The target is a bacterial putative pterin-4-alpha-carbinolamine dehydratase.

Target sequence: MSKQAVLLDEAARQSLYSSCPAWTIASDGLVREWRFHSFVEAFGFMTQVALLAERANHHPEWSNVYNRVTIRLTTHDLGGLSSRDAELAQAIDSLSPTT

Starting nanobody sequence (both chains are numbered sequentially): QVQLVESGGGLVQAGGSLRLSCAASGFTVRFYPVGWYRQAPGKQRELVAAIFGDGSLNYGDSVKGRFTISRGNAKNTVYLQMNSLSVEDTAVYYCARETRVTDSDGTTEPEYYWGQGTQVTVSS

A model of the two together, with the target as the first chain:
Amino acid sequence: MSKQAVLLDEAARQSLYSSCPAWTIASDGLVREWRFHSFVEAFGFMTQVALLAERANHHPEWSNVYNRVTIRLTTHDLGGLSSRDAELAQAIDSLSPTT
Amino acid sequence: QVQLVESGGGLVQAGGSLRLSCAASGFTVRFYPVGWYRQAPGKQRELVAAIFGDGSLNYGDSVKGRFTISRGNAKNTVYLQMNSLSVEDTAVYYCARETRVTDSDGTTEPEYYWGQGTQVTVSS
């Protein structure tokens, strides 16, 4: 059972700038884009993200065009940015050695 | 497909006002930095104003206090209200979405999606 998500208050949102510095932080979500050398690298990355998302029971809105991947994290049933989004963003960041 | 379409440009007398609109499709404006840039003949393109996903704003020094950027999330549109215009504001104004893109080697750099621009001409 996943922890119940709560909307981030202003202090928690300010902490995101240090804990998720590669993500663009909006009022209701987090967005990050990657560009890989090839489609195969992009798809491999997406496969790793899919495993993290399934383990967290929290799934991104995302798209892929050739070697580009865009990931958006938001908590629809809360209508905003929650702790679940922040946790998944950090997990995704740990897939890359220099995020 | 990401598209940005500018409108609202034209000829205006010095001291006057104009409002530019940037209609976006293929993405949600509140999730990205979106801004207005301008390029006068013989000059480099420069930032005029930007609005970020968290609502924070950035203005070029020459337009502070005269221009206001805003966002209509329901219309997926970004606006630039230009007041107290002078001849030095004459330029092509471009709307752009900034995207931070991380390469496979971990380097993150900005990339821009540009509109085609709208001409603003200020007469004295």
């Amino acid at each position: 059972m996943s922890k119940q998500a709560v909307l981030l208050d202003e202090a928690a949102r300010q902490s995101l700038y240090s804990s998720c510095p590669a993500w663009t932080i909006a009022s209701d979500g987090l967005v990050r884009e990657w560009r890989f050398h090839s489609f195969v690298e992009a798809f491999g990355f997406m496969t790793q993200v899919a495993l993290l998302a399934e383990r967290a029971n929290h799934h991104p809105e995302w798209s892929n065009v050739y070697n580009r991947v865009t990931i958006r994290l938001t908590t629809h049933d809360l209508g905003g940015l929650s702790s679940r989004d922040a946790e998944l963003a950090q997990a995704i960041d740990s897939l890359s050695p220099t995020t | 497909q990401v598209q940005l379409v500018e409108s609202g440009g034209g000829l205006v007398q010095a001291g006057g006002s104009l409002r530019l609109s940037c209609a976006a499709s293929g993405f949600t404006v509140r999730f990205y930095p979106v801004g207005w840039y301008r390029q006068a003949p013989g000059k480099q393109r420069e930032l005029v104003a930007a609005i970020f996903g968290d609502g924070s704003l950035n203005y070029g020094d020459s337009v502070k206090g005269r221009f206001t950027i805003s966002r209509g999330n329901a219309k997926n549109t970004v606006y630039l209200q230009m007041n107290s215009l002078s001849v030095e504001d004459t330029a092509v104004y471009y709307c752009a979405r900034e995207t931070r893109v991380t390469d496979s080697d971990g380097t993150t750099e900005p990339e821009y999606y540009w509109g085609q621009g709208t001409q603003v001409t200020v007469s004295s």

All structures are computer models, and the effects on binding are predicted from them rather than measured.

## Candidate 1: P33A/T102E

Binder P33, in CDR1, grazes target T24. T102, in CDR3, pairs its backbone with target E33 and R35, hydrogen-bonds to R32 and rests against W34. With P33A/T102E, predicted binding comes out weaker than for the starting sequence, which remains the working design. No reliable pose emerges. A longer, charged glutamate may disturb the backbone pairing, although losing proline's rigidity could also matter.

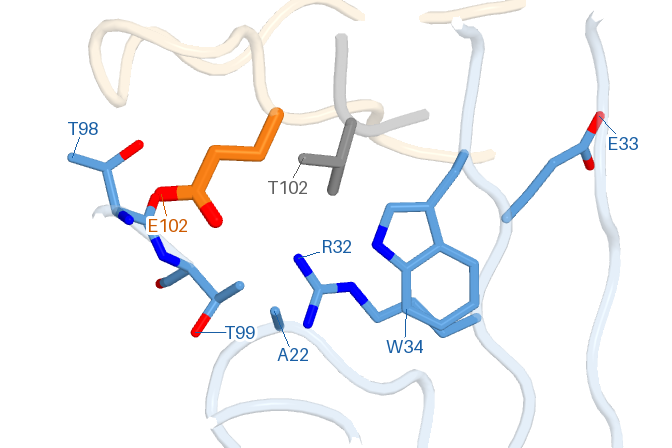
T102E overlaid on the earlier pose near target R32, E33 and W34, with the old side chain gray, the new one orange and target residues blue. In every panel, a dashed line is a polar contact in that particular model; some don't hold up in repeat predictions, and the text doesn't count them.

## Candidate 2: R30H/R100K

R30, in CDR1, forms a salt bridge with target D28 but lies near the like-charged target R72. R100, in CDR3, hydrogen-bonds to the backbone of target P21. Introduced into the binder, R30H/R100K greatly improves predicted affinity, and this becomes the working design. H30 lies against D28 and hydrogen-bonds to it, while K100 keeps the bond to P21. A mostly neutral histidine plausibly relieves repulsion from R72, but the two replacements' contributions cannot be separated.

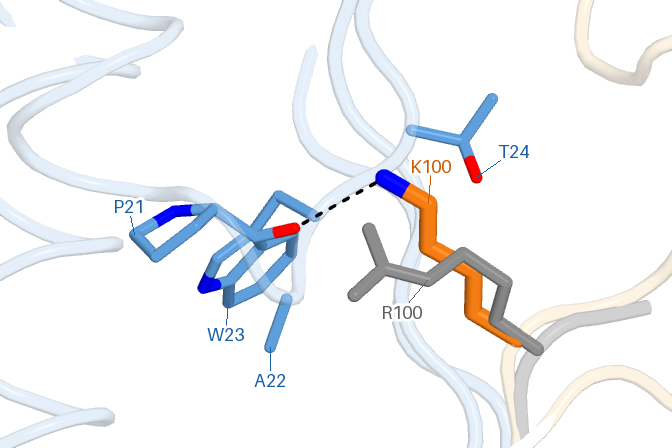
R100K beside target P21, A22, W23 and T24.

## Candidate 3: K100E/T102R

Binder K100 bonds to the backbone of target P21, and T102 holds the target strand from R32 to R35. The K100E/T102R binder is predicted to underperform the working design by far and is set aside. It docks differently: E100 forms a salt bridge with target R13 and pairs with I25, while R102 meets target Q14 and Y17. Charge reversal and added bulk may together make the original loop placement unfavorable.

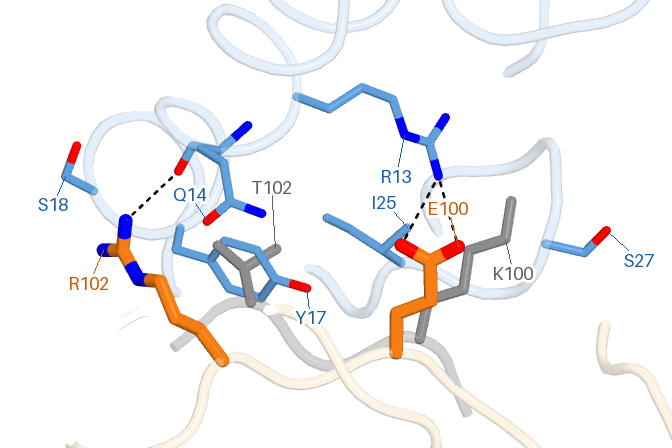
K100E/T102R near target R13, Q14, Y17 and I25, with the old binder overlaid on the new pose.

## Candidate 4: D103E/Y113F

In CDR3, D103 forms a salt bridge with target R35, and Y113 only brushes target E33 and R68. The computed outcome of D103E/Y113F for target engagement is essentially no change, and neither replacement is kept. E103 retains the bridge and also lies along R35, whereas F113 has no stable contact. Binder K100 gains contact with target A22, but binder F31 loses target D28. Either acid length appears to suit R35.

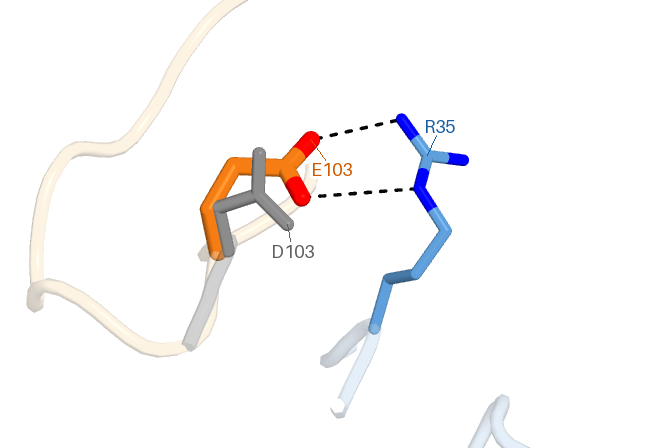
D103E beside target R35.

## Candidate 5: K100Y/E111W

The binder receives K100Y/E111W, replacing the lysine bonded to target P21 and a CDR3 glutamate that bridges target R35 and R68. The predicted result is a steep decline in binding, and the pair is dropped. The complex cannot be modelled with confidence. Tryptophan cannot offer the two arginines a countercharge, a likely cost, though Y100 may contribute.

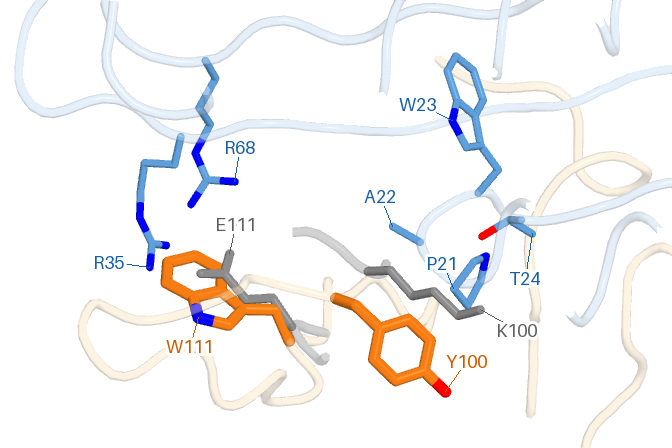
K100Y/E111W overlaid on the earlier pose near target P21, A22, R35 and R68.

## Candidate 6: G53N/T102E

G53, in CDR2, pairs its backbone with target S27, as binder T102 does with target E33 and R35. Judged by the prediction, G53N/T102E is a large loss for binding, so the working design stands. No dependable pose is found. T102E has now appeared in two weakened candidates, suggesting that glutamate fits poorly here, although it never acts alone.

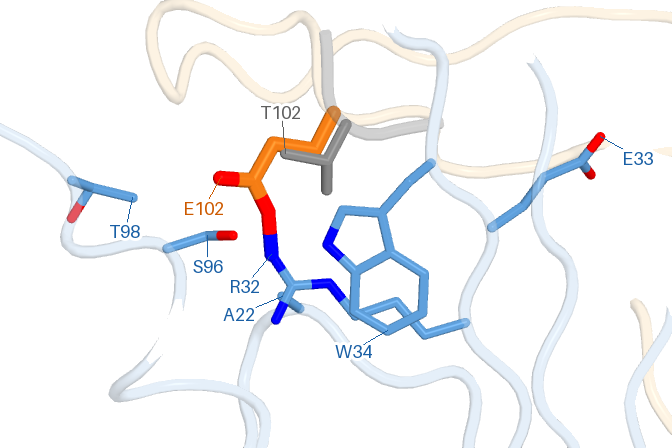
T102E near target A22, R32, E33 and W34.

## Candidate 7: F31Y/T102K

F31, in CDR1, nestles among target A26, D28, G29, V31 and R72, while binder T102 lies against target W34. With F31Y/T102K, modelled binding comes out far weaker than for the working design, and neither is retained. There is no trustworthy pose to inspect. Long side chains of either charge at binder position 102 accompany losses, pointing to size or shape and leaving the effect of F31Y unresolved.

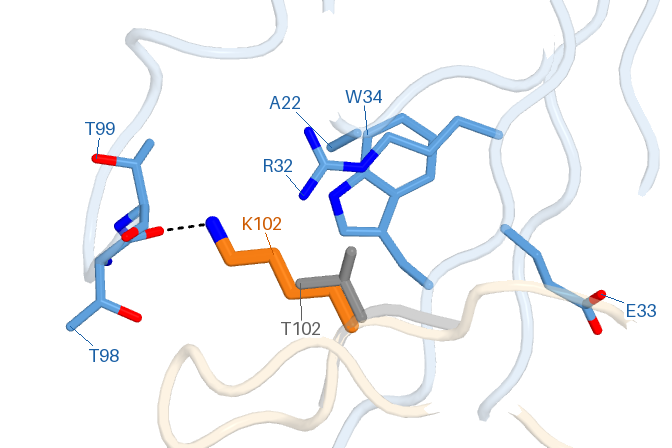
T102K near target A22, R32, E33 and W34.

## Candidate 8: D54I/T102Y

D54, in CDR2, hydrogen-bonds to target Y17, and binder T102 to target R32. Introducing D54I/T102Y severely compromises expected affinity, and the candidate is discarded. Its placement is uncertain. Isoleucine's side chain cannot hydrogen-bond, and tyrosine may crowd the strand where the small, beta-branched threonine fits; either could explain the loss.

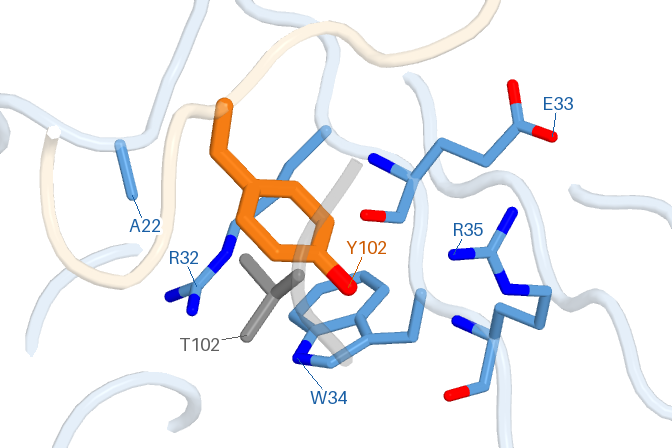
T102Y overlaid on the earlier pose near target R32, E33, W34 and R35.

## Candidate 9: G106L/Y113K

G106, in CDR3, skims target P97, and binder Y113 makes only marginal contact with target E33 and R68. Assessed computationally, G106L/Y113K falls far short of the working design and is not adopted. No clear pose results, and such light contacts do not explain the loss. The loop may need glycine's flexibility, or lysine may be unwelcome near target R68.

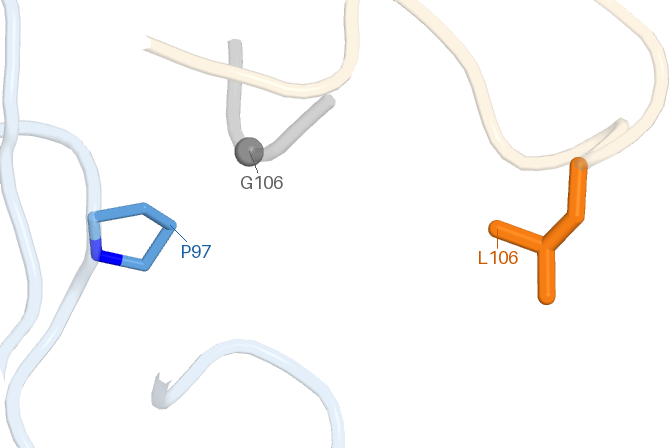
G106L overlaid on the earlier pose beside target P97.

## Candidate 10: T99N/T108Y

In CDR3, T99 rests on target E33, and T108 lightly meets target A22 and R32. The predicted outcome of T99N/T108Y is a heavy loss of engagement, so both threonines stay. The model settles on no convincing arrangement. Compact, beta-branched residues may help hold the loop extended along the target.

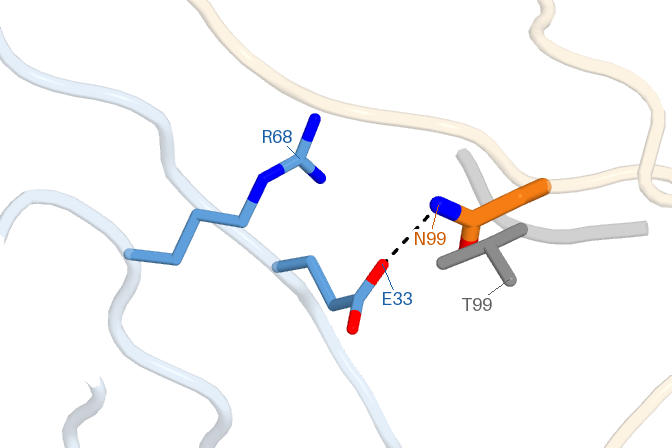
T99N near target E33 and R68.

## Candidate 11: G106A/Y113F

The replacements G106A/Y113F alter binder residues that just reach target P97 and target E33 and R68, respectively. Computed binding declines sharply, and the working design is unchanged. No reliable pose is obtained. Because Y113F is tolerated in candidate 4, suspicion falls on G106A, perhaps because the loop needs a backbone conformation that favors glycine.

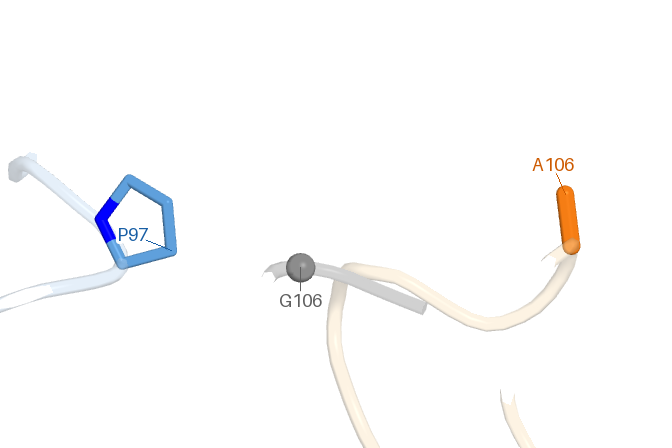
G106A overlaid on the earlier pose beside target P97.

## Candidate 12: Y32F/G106E

Y32, in CDR1, leans on target V31, while binder G106 grazes target P97. On the modelled evidence, Y32F/G106E is a major loss for binding and is not carried forward. The binding mode is unresolved. Leucine, alanine and glutamate at binder position 106 all accompany large losses, consistent with a need for glycine, though removing the Y32 hydroxyl may also cost something.

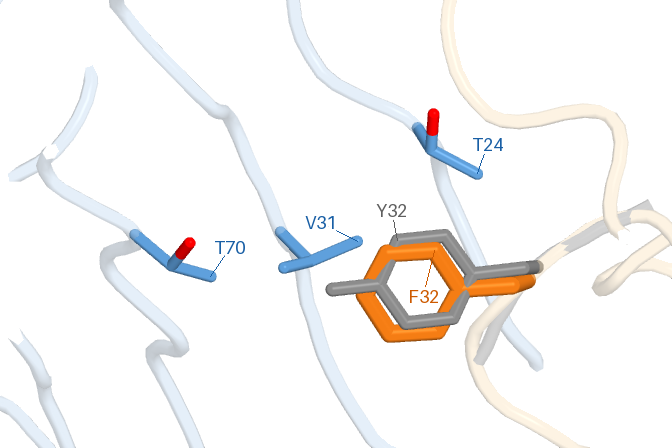
Y32F overlaid on the earlier pose near target T24, V31 and T70.

## Candidate 13: H30S/F31Y

Binder H30 hydrogen-bonds to target D28, and F31 covers the target patch around V31 and R72. With H30S/F31Y, predicted binding comes out stronger, and this becomes the working design. S30 only brushes target A26, while Y31 both lies against R72 and hydrogen-bonds to it. Binder K100 gains contact with target A22 and a bond to the W23 backbone. These additions may outweigh the lost D28 bond, although neither replacement is isolated. The result also points to T102K as the likelier liability in candidate 7.

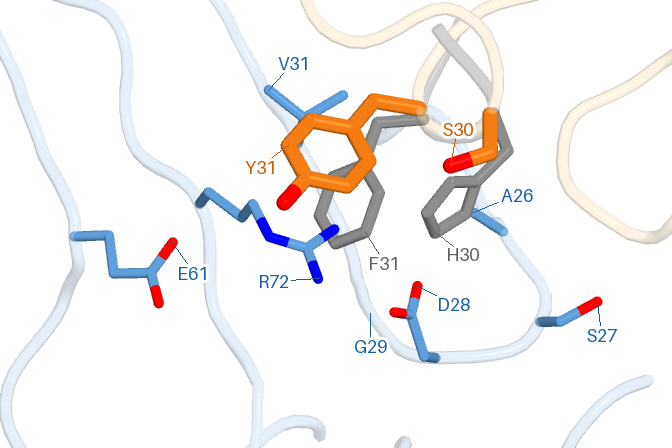
H30S/F31Y near target A26, D28, V31 and R72.

## Candidate 14: G53I/S104N

Binder G53 bonds through its backbone to target S27. S104, in CDR3, pairs with the backbone of target R35, touches F36 and hydrogen-bonds to H37. Placed in the binder, G53I/S104N gives a much lower predicted affinity and is rejected. N104 keeps similar contacts and adds a bond to target E41, but I53 trades the S27 bonds for contact with target T24 and A26. Binder D54 loses target Y17, and K100 loses target A22 and W23. Bulk at position 53 may displace CDR2, which would also fit candidate 6.

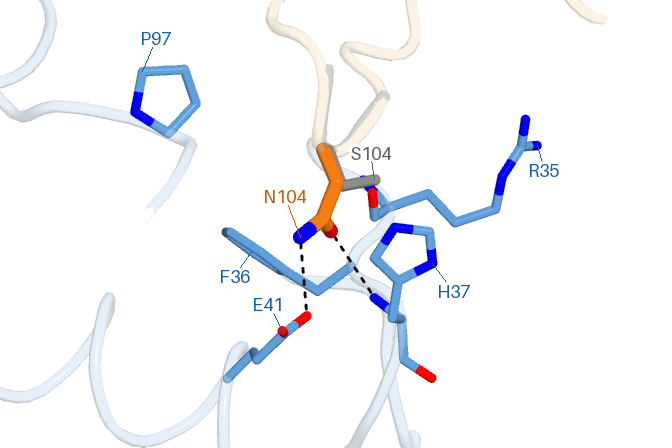
S104N near target R35, F36, H37 and E41.

## Candidate 15: Y32H/D54E

Binder Y32 sits against target V31, and D54 hydrogen-bonds to target Y17. In the prediction, the Y32H/D54E binder greatly underperforms the working design, which is retained. E54 keeps the bond, but H32 scarcely reaches V31. Binder K100 loses its bond to target W23, and T108 its contact with target A22. A smaller, more polar ring probably covers valine less well, and the longer acid may shift the binder.

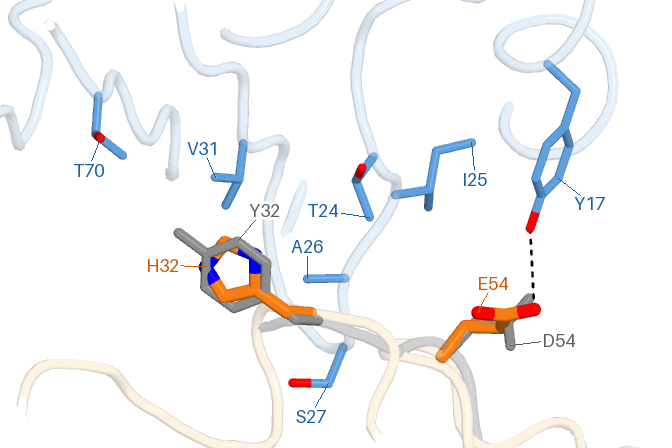
Y32H/D54E near target Y17, T24, S27 and V31.

## Candidate 16: F52Y/T108V

F52, in CDR2, has no persistent target contact, and binder T108 rests on target A22. The expected effect of F52Y/T108V on engagement is negligible, and the pair is not kept. Y52 likewise finds no steady partner, V108 only grazes A22, and binder T102 gains packing against target R32. Valine preserves threonine's shape, suggesting that the hydroxyl at position 108 is dispensable.

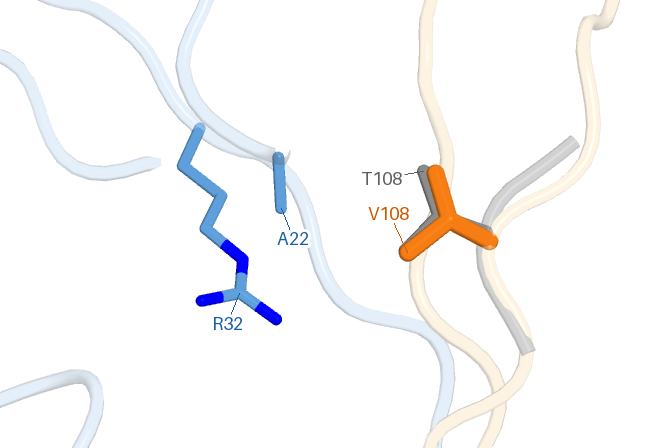
T108V beside target A22 and R32.

## Candidate 17: Y31L/Y113R

The binder receives Y31L/Y113R, replacing one tyrosine bonded to target R72 and another at the fringe of target E33 and R68. The outcome for predicted binding is a decline, and the working design stands. L31 contacts target V31 and R72 without the hydrogen bond, and R113 makes no lasting contact. The missing bond is a plausible cause, though a positive charge at position 113 also accompanies the loss in candidate 9.

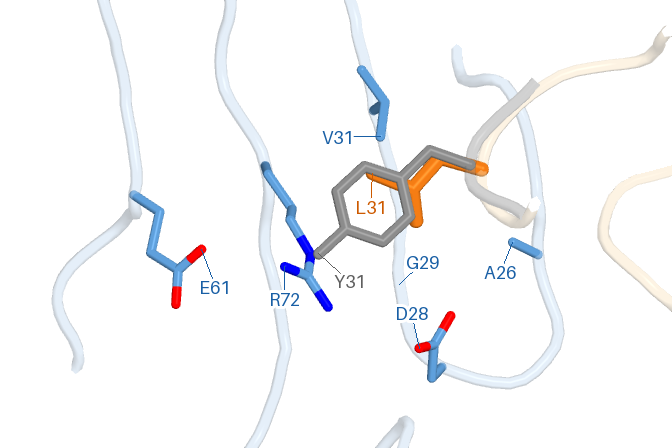
Y31L near target D28, V31 and R72.

## The resulting design and the target's preferences

The best design combines candidates 2 and 13, giving R30S/F31Y/R100K relative to the start. It is predicted to bind far better than the starting nanobody, with moderate confidence in the modelled interface.

Final sequence: QVQLVESGGGLVQAGGSLRLSCAASGFTVSYYPVGWYRQAPGKQRELVAAIFGDGSLNYGDSVKGRFTISRGNAKNTVYLQMNSLSVEDTAVYYCARETKVTDSDGTTEPEYYWGQGTQVTVSS

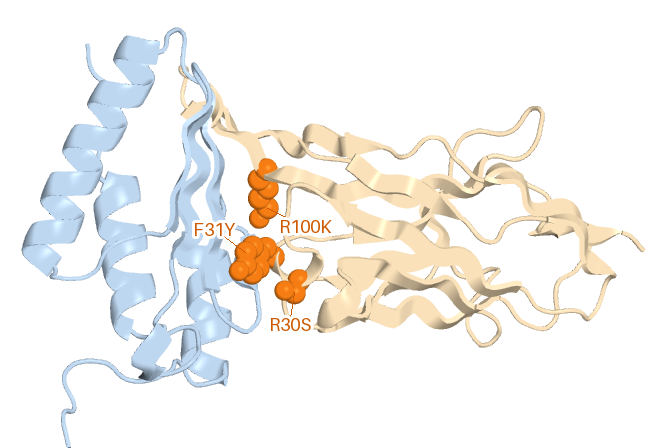
The whole final complex, with the target pale blue, the binder pale orange and the side chains of R30S/F31Y/R100K as orange spheres.

The predictions favor a CDR3 that pairs its backbone with target E33 and R35 through small polar residues, T102 and S104. Acids at binder positions 103 and 111 complement target R35, with E111 also reaching R68, while binder K100 bonds to the target backbone at P21 and W23. In CDR1, they favor an uncharged residue at 30 and tyrosines at 31 and 32, facing target R72 and V31. In CDR2, they favor glycine at 53 against target S27 and aspartate at 54 beside target Y17.

Because the replacements come in pairs, individual preferences remain inferences. The predictions argue against long or bulky side chains at binder position 102, replacing G53 or G106, removing the charge at 111 and adding positive charge at 113. Conservative replacements at 52, 103, 108 and 113 appear tolerated but bring no predicted gain.